Scientist: The target is a putative 3-methyladenine DNA glycosylase from Chlorobiales, and the binder is a nanobody directed at a patch of helices, strands and loops.

The target sequence is: MKKLLPSFYEQPTLEVATALLGKILVRKLDDEILAGKIVETEGYIADIDNACHAYRGITERNKMMFGKAGTAYVYFTYGNHFMLNVVTEPEGKAAAVLIRALEPLKGLDEMKSRRGVEKLVDLTNGPGKLTQAMGIDRALNGISLQSKELYIADGETIARKDIVVTARVGISQSKDLPWRFYINENKFVSKGKPSADINR

The starting nanobody is: QVQLVESGGGVVQPGRSLRLSCAASGFLVGYSDIGWYRQAPGKQRELVASIRVEDDKLNYADSVKGRFTISRDNSKNTMYLQMNSLKPEDTAVYYCAKVWSVGPLYTEYWGQGTQVTVSS

Structure prediction before any mutation:
């Protein structure tokens, strides 16, 4: 599998968010390789989006978003879950793509053990579920996606007609922005409800 | 920042060839819908050739089929238009473009253009 180069992540954030669909998130854990196909993403662009962590400026917690494109930004949420974001656009612009769901491909027994569930569809069909399944936590915050421990490999390209666009899930601000993307009719997409109903 | 810069235009005699180049920055030509357009004096801008990213399908205007070839070099992040058997009707400003459209979202980026003149 061929790693996506840093220049891929320097592209406009929403284009990265849609282009990441069908690509393969790879996690190396000691002697295990875990992999899943990305099926759902969300975009965050601080300048224009008050749902974004960096909207009100840089802090010690969110400084990773301003950093080099192709860096993992991992943070812990109050729901006891880690969120995996990929930093996008050239350094200094706070923008990222949240990985919200995967279709599990490799390391399924390890994922089941970490998740404590038996059904394949329940392993990685949510942003907190996938990080738990893949063993992604604070130790990976700031890691380059050129690393051996965590990277995204090139995979299939999803036709734009097969990409569903909705409002994002679980936010209270900027609810109308159509910045959630997922593969149409894919059973591994999260069950989260969009924060707003956007007109077609 | 997305930029496209055309080069390779010029004045040529009918029947000759030119190769246009489009250097891209801020995006990858291998992950984008890209194309060449042209605008003759007094006419509307028209599609000449395009590459669809999802399957690399090539599309050509009827007026250039068999004479023009679109291609790209991902390692140089550059798109090309090989124009053979040029005719006076091919005289125009040629533009490279990147278009992105998903659901209600849309962006387009254009180069400044390069003049091609075919005259005896």

How do they meet?

Colleague: All structures and binding effects here are computed, and none has been measured. With each chain numbered sequentially, not by an antibody scheme, the binder's CDR1 loop lies against target F8 and Q11, and CDR2 reaches target A159 and R160. CDR3 covers a largely hydrophobic target surface including L14, I163, V165, P178 and F181. Salt bridges join binder K98 to target E15 and binder D33 to target R160.

Scientist: The start is our working design. What happens with L28H/S32Y/K98Y in the binder? L28 rests on target S7, F8 and Q11, S32 grazes Q11, and K98 pairs with E15.

Colleague: The predicted effect is strongly negative, and no reliable binding arrangement emerges. Losing both the salt bridge and leucine's packing could explain it, though these mutations cannot be judged separately here.

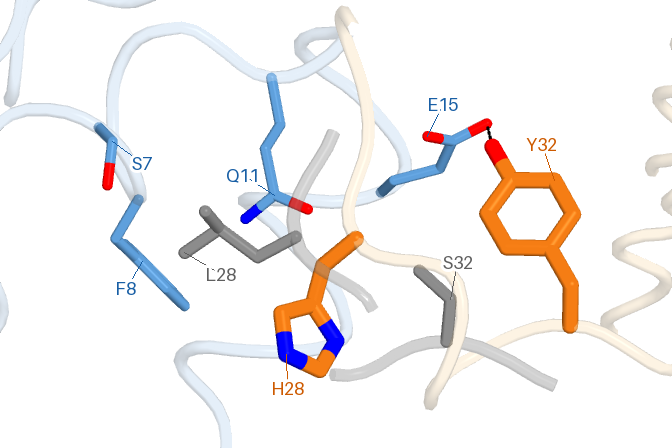
Binder L28H and S32Y near target S7, F8, Q11 and E15, with old side chains gray, new ones orange and target residues blue. These views use one predicted model apiece and draw its polar contacts as dashes; the discussion ignores those that don't recur across predictions.

Scientist: How about K98E/G103H? It changes the lysine paired with target E15 and a glycine that brushes target V165.

Colleague: This variant has a large negative predicted effect, with no dependable placement on the target. Glutamate probably repels E15, while histidine might restrict a loop that glycine leaves flexible.

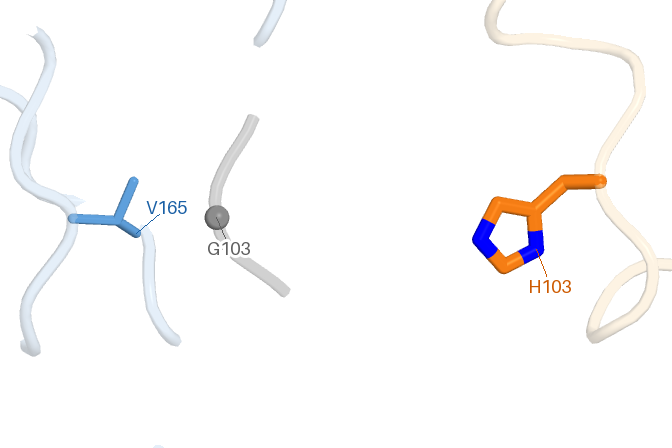
Binder G103H near target V165, overlaid on the earlier design's pose.

Scientist: And Y31R/V102I/L105F? Y31 touches target F8 and hydrogen-bonds to D154, V102 meets target T18, I163 and V165, and L105 meets target P178 and F181.

Colleague: The predicted effect is neutral, so the working design stays. Binder R31 keeps F8 and forms a salt bridge with D154, but approaches the target's positive K23. I102 adds target R160 and F105 adds target L14, V165 and W179, while binder L28 loses S7. The gains may be offset by repulsion and lost packing.

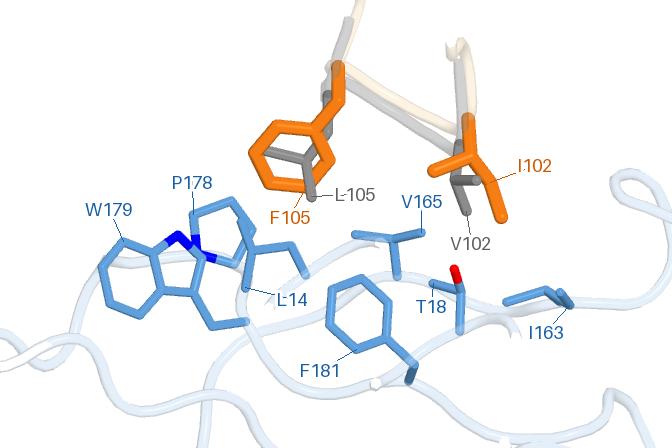
Binder L105F and V102I among target L14, T18, I163, V165, P178, W179 and F181.

Scientist: D33Q/W100Q replaces the aspartate paired with target R160 and the tryptophan lying on target L14, E15 and T18. What follows?

Colleague: A strongly negative predicted effect, leaving the complex too uncertain to read. Glutamine supplies neither a charge nor a broad aromatic face, so either loss could matter.

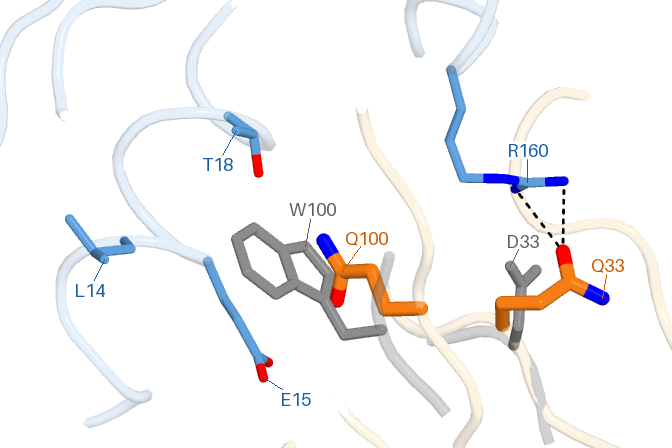
Binder W100Q and D33Q with target L14, E15, T18 and R160.

Scientist: What does L28V do? Besides packing against target S7, F8 and Q11, the leucine has a backbone hydrogen bond to Q11.

Colleague: Predicted binding is essentially unchanged, and we keep leucine. Valine loses F8 but retains S7, Q11 and the hydrogen bond, while binder F27 settles against Q11. A smaller hydrophobic residue seems to be tolerated.

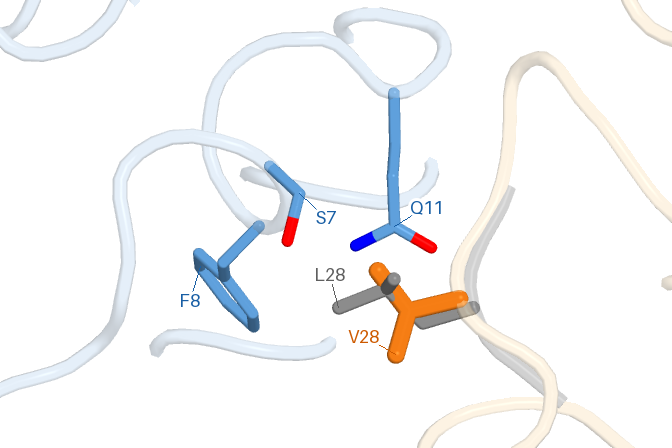
Binder L28V beside target S7, F8 and Q11.

Scientist: Consider E54R/S101Q/V102F. E54 touches target A159 and hydrogen-bonds to the R160 backbone, S101 skims R160, and V102 sits against target T18, I163 and V165.

Colleague: The effect is predicted to be strongly negative, and the new contacts cannot be trusted. Arginine may repel target R160, and phenylalanine may be too large for valine's space.

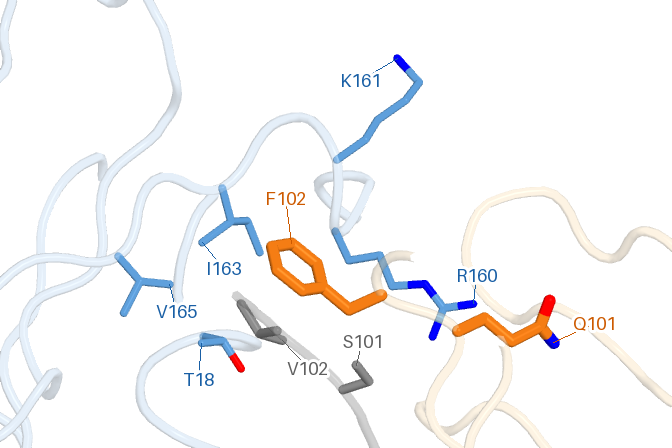
Binder V102F and S101Q, overlaid on the earlier pose, with target T18, R160, K161, I163 and V165.

Scientist: What about K98E alone, at the salt bridge to target E15?

Colleague: By itself it has a large negative predicted effect, with no convincing complex. The likely cause is an attraction turned into repulsion. This mutation would also suffice to explain the K98E/G103H result, so G103H remains unjudged.

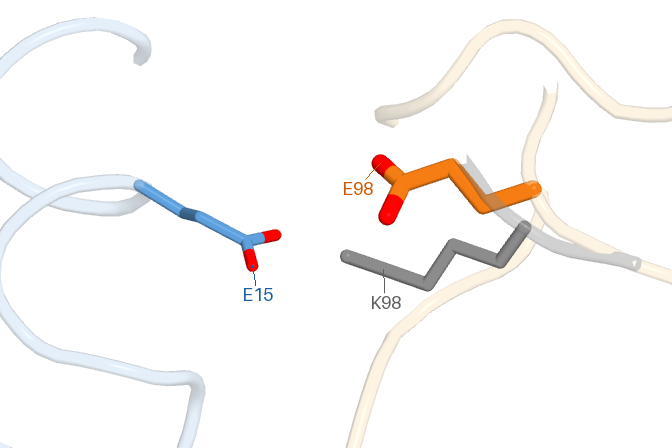
Binder K98E near target E15, superimposed on the earlier pose.

Scientist: How does F27N/W100R/V102D fare? F27 grazes target Q11, W100 covers the target helix around L14, and V102 reaches target T18, I163 and V165.

Colleague: Its predicted effect is strongly negative, and the binder finds no clear position. Putting charges against a largely hydrophobic surface is probably costly, because they must shed water, but no single mutation can be blamed.

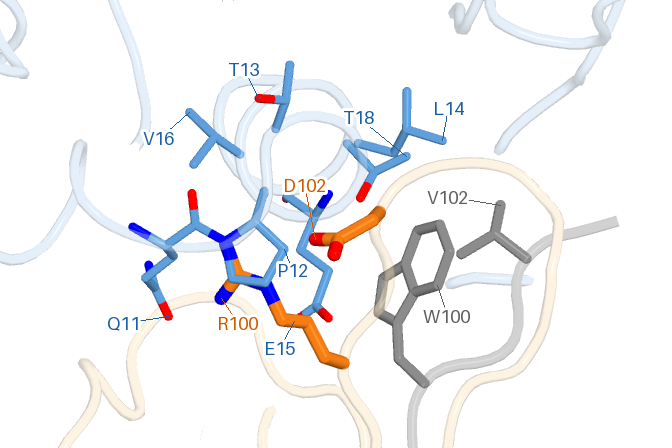
Binder V102D and W100R, laid onto the earlier pose, with target Q11 through V16 and T18.

Scientist: And L28D, where leucine lies against target S7, F8 and Q11?

Colleague: The predicted effect is negative, with the binding geometry uncertain. Since valine is tolerated here, the trouble is more likely aspartate's charge beside the aromatic F8 than the loss of leucine's exact shape.

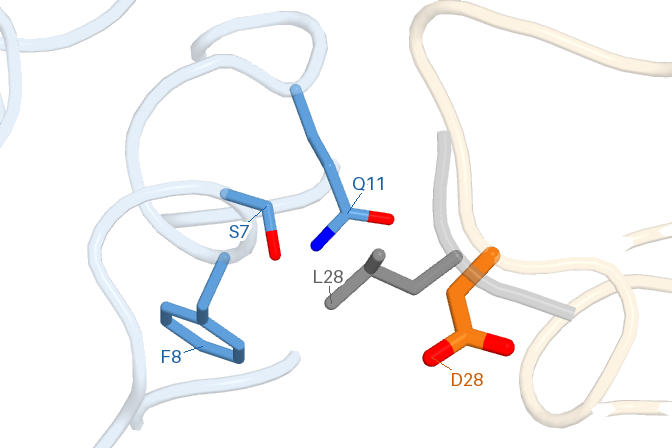
Binder L28D beside target S7, F8 and Q11.

Scientist: L28T/E54T/T107Y changes that same leucine, the glutamate at target A159 and R160, and a threonine just touching target E15. What is the result?

Colleague: A large negative effect is predicted, so the start remains our working design. There is no trustworthy structure to inspect. Weaker hydrophobic packing, a lost negative charge near R160 or crowding near E15 could each contribute.

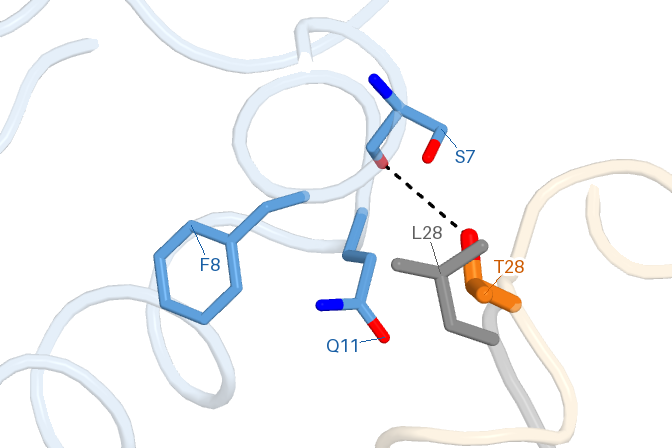
Binder L28T with target S7, F8 and Q11.

Scientist: What does P104F do in CDR3, where proline rests on target V165 and P178?

Colleague: The predicted effect is positive, and this variant becomes the working design. Phenylalanine keeps both contacts and also reaches target I198. Its larger ring probably helps by covering more hydrophobic surface, though removing proline may also let the loop adjust.

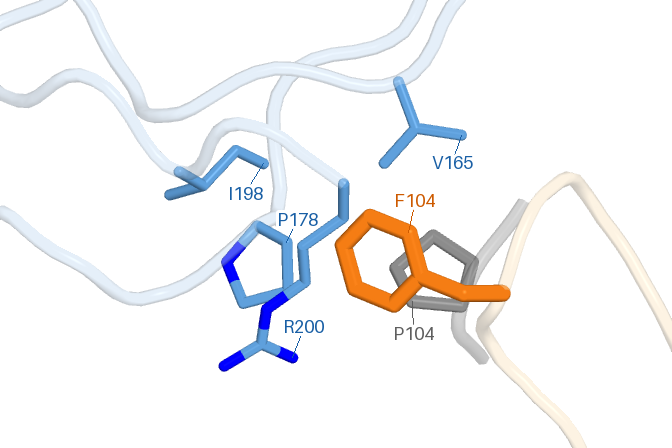
Binder P104F among target V165, P178, I198 and R200.

Scientist: On that background, how about S32L? The serine makes only glancing contact with target Q11.

Colleague: Here the predicted effect is strongly negative, so serine stays. Leucine merely brushes target E15, and binder E54 loses its hydrogen bond to the target R160 backbone. The extra bulk may shift neighbouring loops, although those contact changes hardly explain so large a drop.

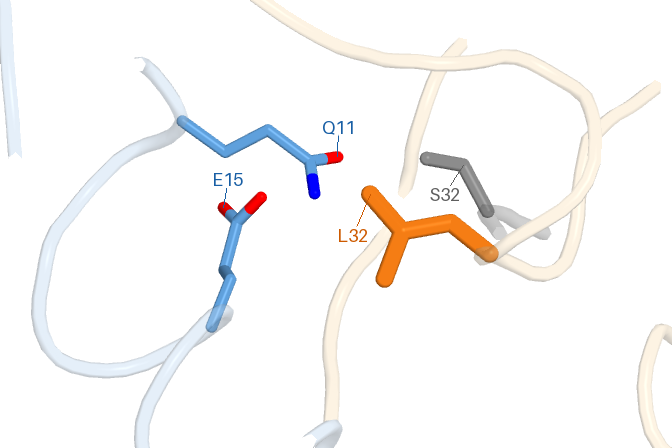
Binder S32L near target Q11 and E15.

Scientist: And F27L, at another residue that only grazes target Q11?

Colleague: That has a negative predicted effect. Leucine grazes Q11 too, and binder Y109 gains a hydrogen bond to target E15, but binder E54 again loses its bond to the R160 backbone. Perhaps the phenylalanine supports the shape of CDR1, so replacing it is felt elsewhere.

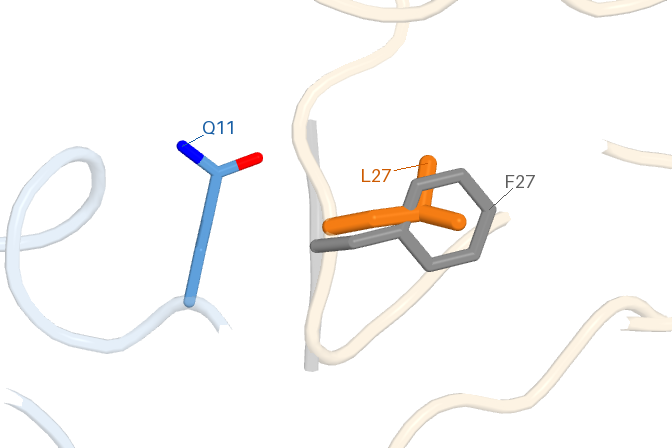
Binder F27L beside target Q11.

Scientist: Take L28I/G30T/F104P. L28 meets target S7, F8 and Q11, G30 has no lasting contact, and F104 meets target V165, P178 and I198.

Colleague: The predicted effect is negative, and the working design keeps F104. Isoleucine retains only the F8 packing and the backbone bond to Q11, T30 finds no steady partner, and proline gives up I198. Binder W100 also loses a hydrogen bond to target T18, and binder L105 loses target V165, both contacts of the working design. Undoing P104F plausibly contributes, though the other mutations may too.

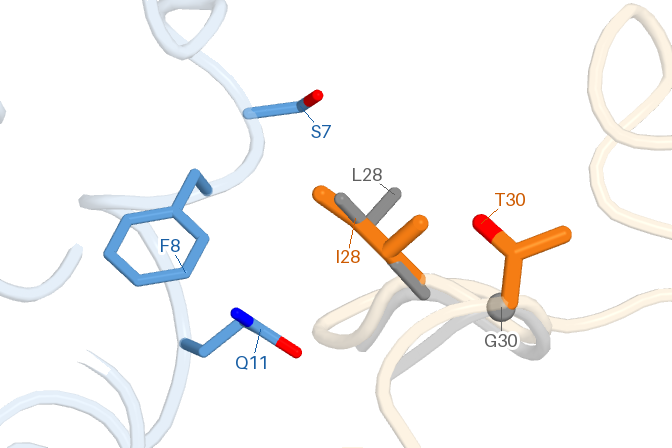
Binder L28I and G30T with target S7, F8 and Q11.

Scientist: What about F27S/V102H/L105Y? F27 skims target Q11, V102 now touches target T18 and I163, and L105 touches target V165, P178 and F181.

Colleague: Together they give a strongly negative predicted effect and no credible docking. The new polar groups in CDR3 may suit this hydrophobic patch poorly, and serine may remove support from CDR1.

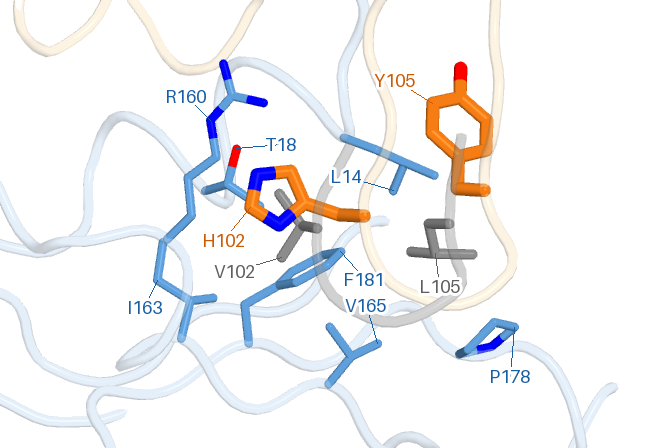
Binder V102H and L105Y with target L14, T18, R160, I163, V165, P178 and F181.

Scientist: How does G26Q/E54D compare? G26 lightly contacts target E10, Q11 and P12. In the working design, E54 touches target A159 and has both a backbone hydrogen bond and a salt bridge with R160.

Colleague: A positive effect is predicted, and both mutations join the working design. Q26 lies against target P90, while D54 packs against R160 and keeps the salt bridge, without the backbone bond or A159 contact. Binder S101 gains a hydrogen bond to R160, and binder Y31 gains target A19 but loses its bond to D154. The shorter acid may improve the fit around R160, but its share cannot be separated from glutamine's.

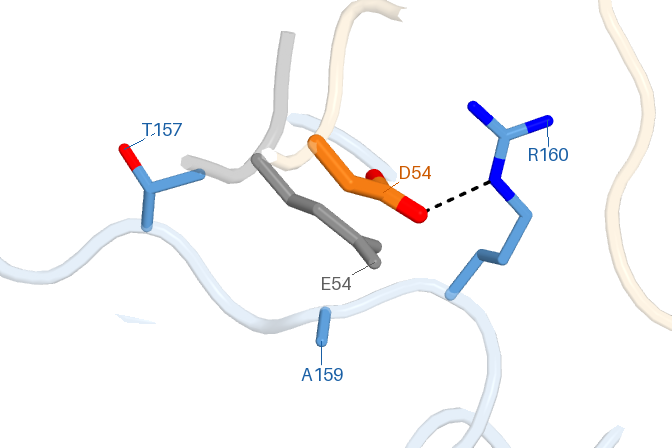
Binder E54D near target T157, A159 and R160.

Scientist: And Q26G/V53Y/Y106R? Q26 rests on target P90, V53 brushes target R160, and Y106 has no persistent contact.

Colleague: The predicted effect is positive, making this the working design. Glycine returns to light contact with target E10, Q11 and P12, and R106 has no steady partner. Y53 packs against R160, and binder D54 gains the hydrogen bond to its backbone. Aromatic rings often pair well with arginine, so tyrosine is a plausible contributor, though no variant isolates it.

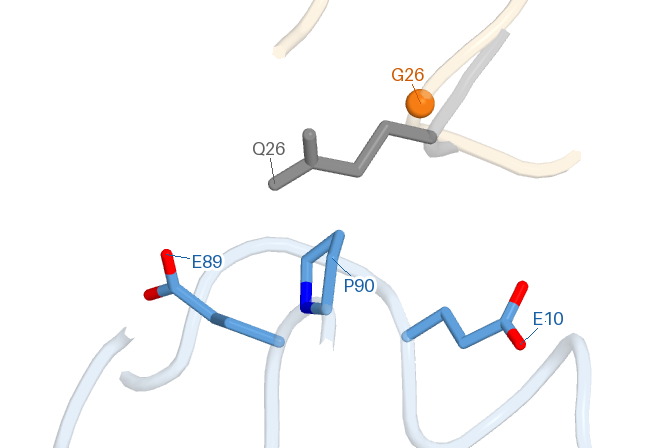
Binder Q26G with target E10, E89 and P90.

Scientist: Which design is best overall?

Colleague: That one, which carries V53Y/E54D/P104F/Y106R relative to the start. Their combined predicted effect is strongly positive, and the interface is modelled with confidence.

Its sequence is: QVQLVESGGGVVQPGRSLRLSCAASGFLVGYSDIGWYRQAPGKQRELVASIRYDDDKLNYADSVKGRFTISRDNSKNTMYLQMNSLKPEDTAVYYCAKVWSVGFLRTEYWGQGTQVTVSS

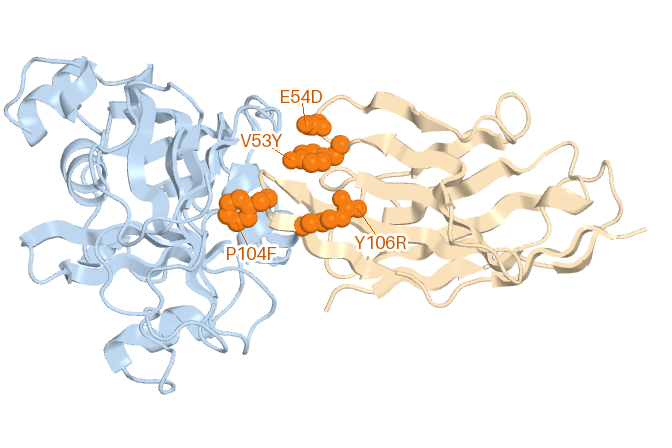
The whole final complex, with the target pale blue, the binder pale orange and side chains differing from the start as orange spheres.

Scientist: So what does this target want from a binder?

Colleague: The predictions favor a hydrophobic CDR3 flanked by complementary charges. In the binder, that means aromatic W100 on the target helix, compact V102 against target T18 and I163, L105 against target P178 and F181, and a ring at 104 that reaches target I198. They favor positive K98 facing target E15, and acidic D33 and D54 around target R160, accompanied by Y53 and S101. In CDR1, they favor leucine or valine at 28, phenylalanine at 27, and small S32, which in the best design hydrogen-bonds to target E15.

They argue against an acid at binder 28 or 98 and against leucine at 27 or 32. Polar or charged replacements at 100 and 102 also look unfavorable, although that evidence comes only from combined mutations.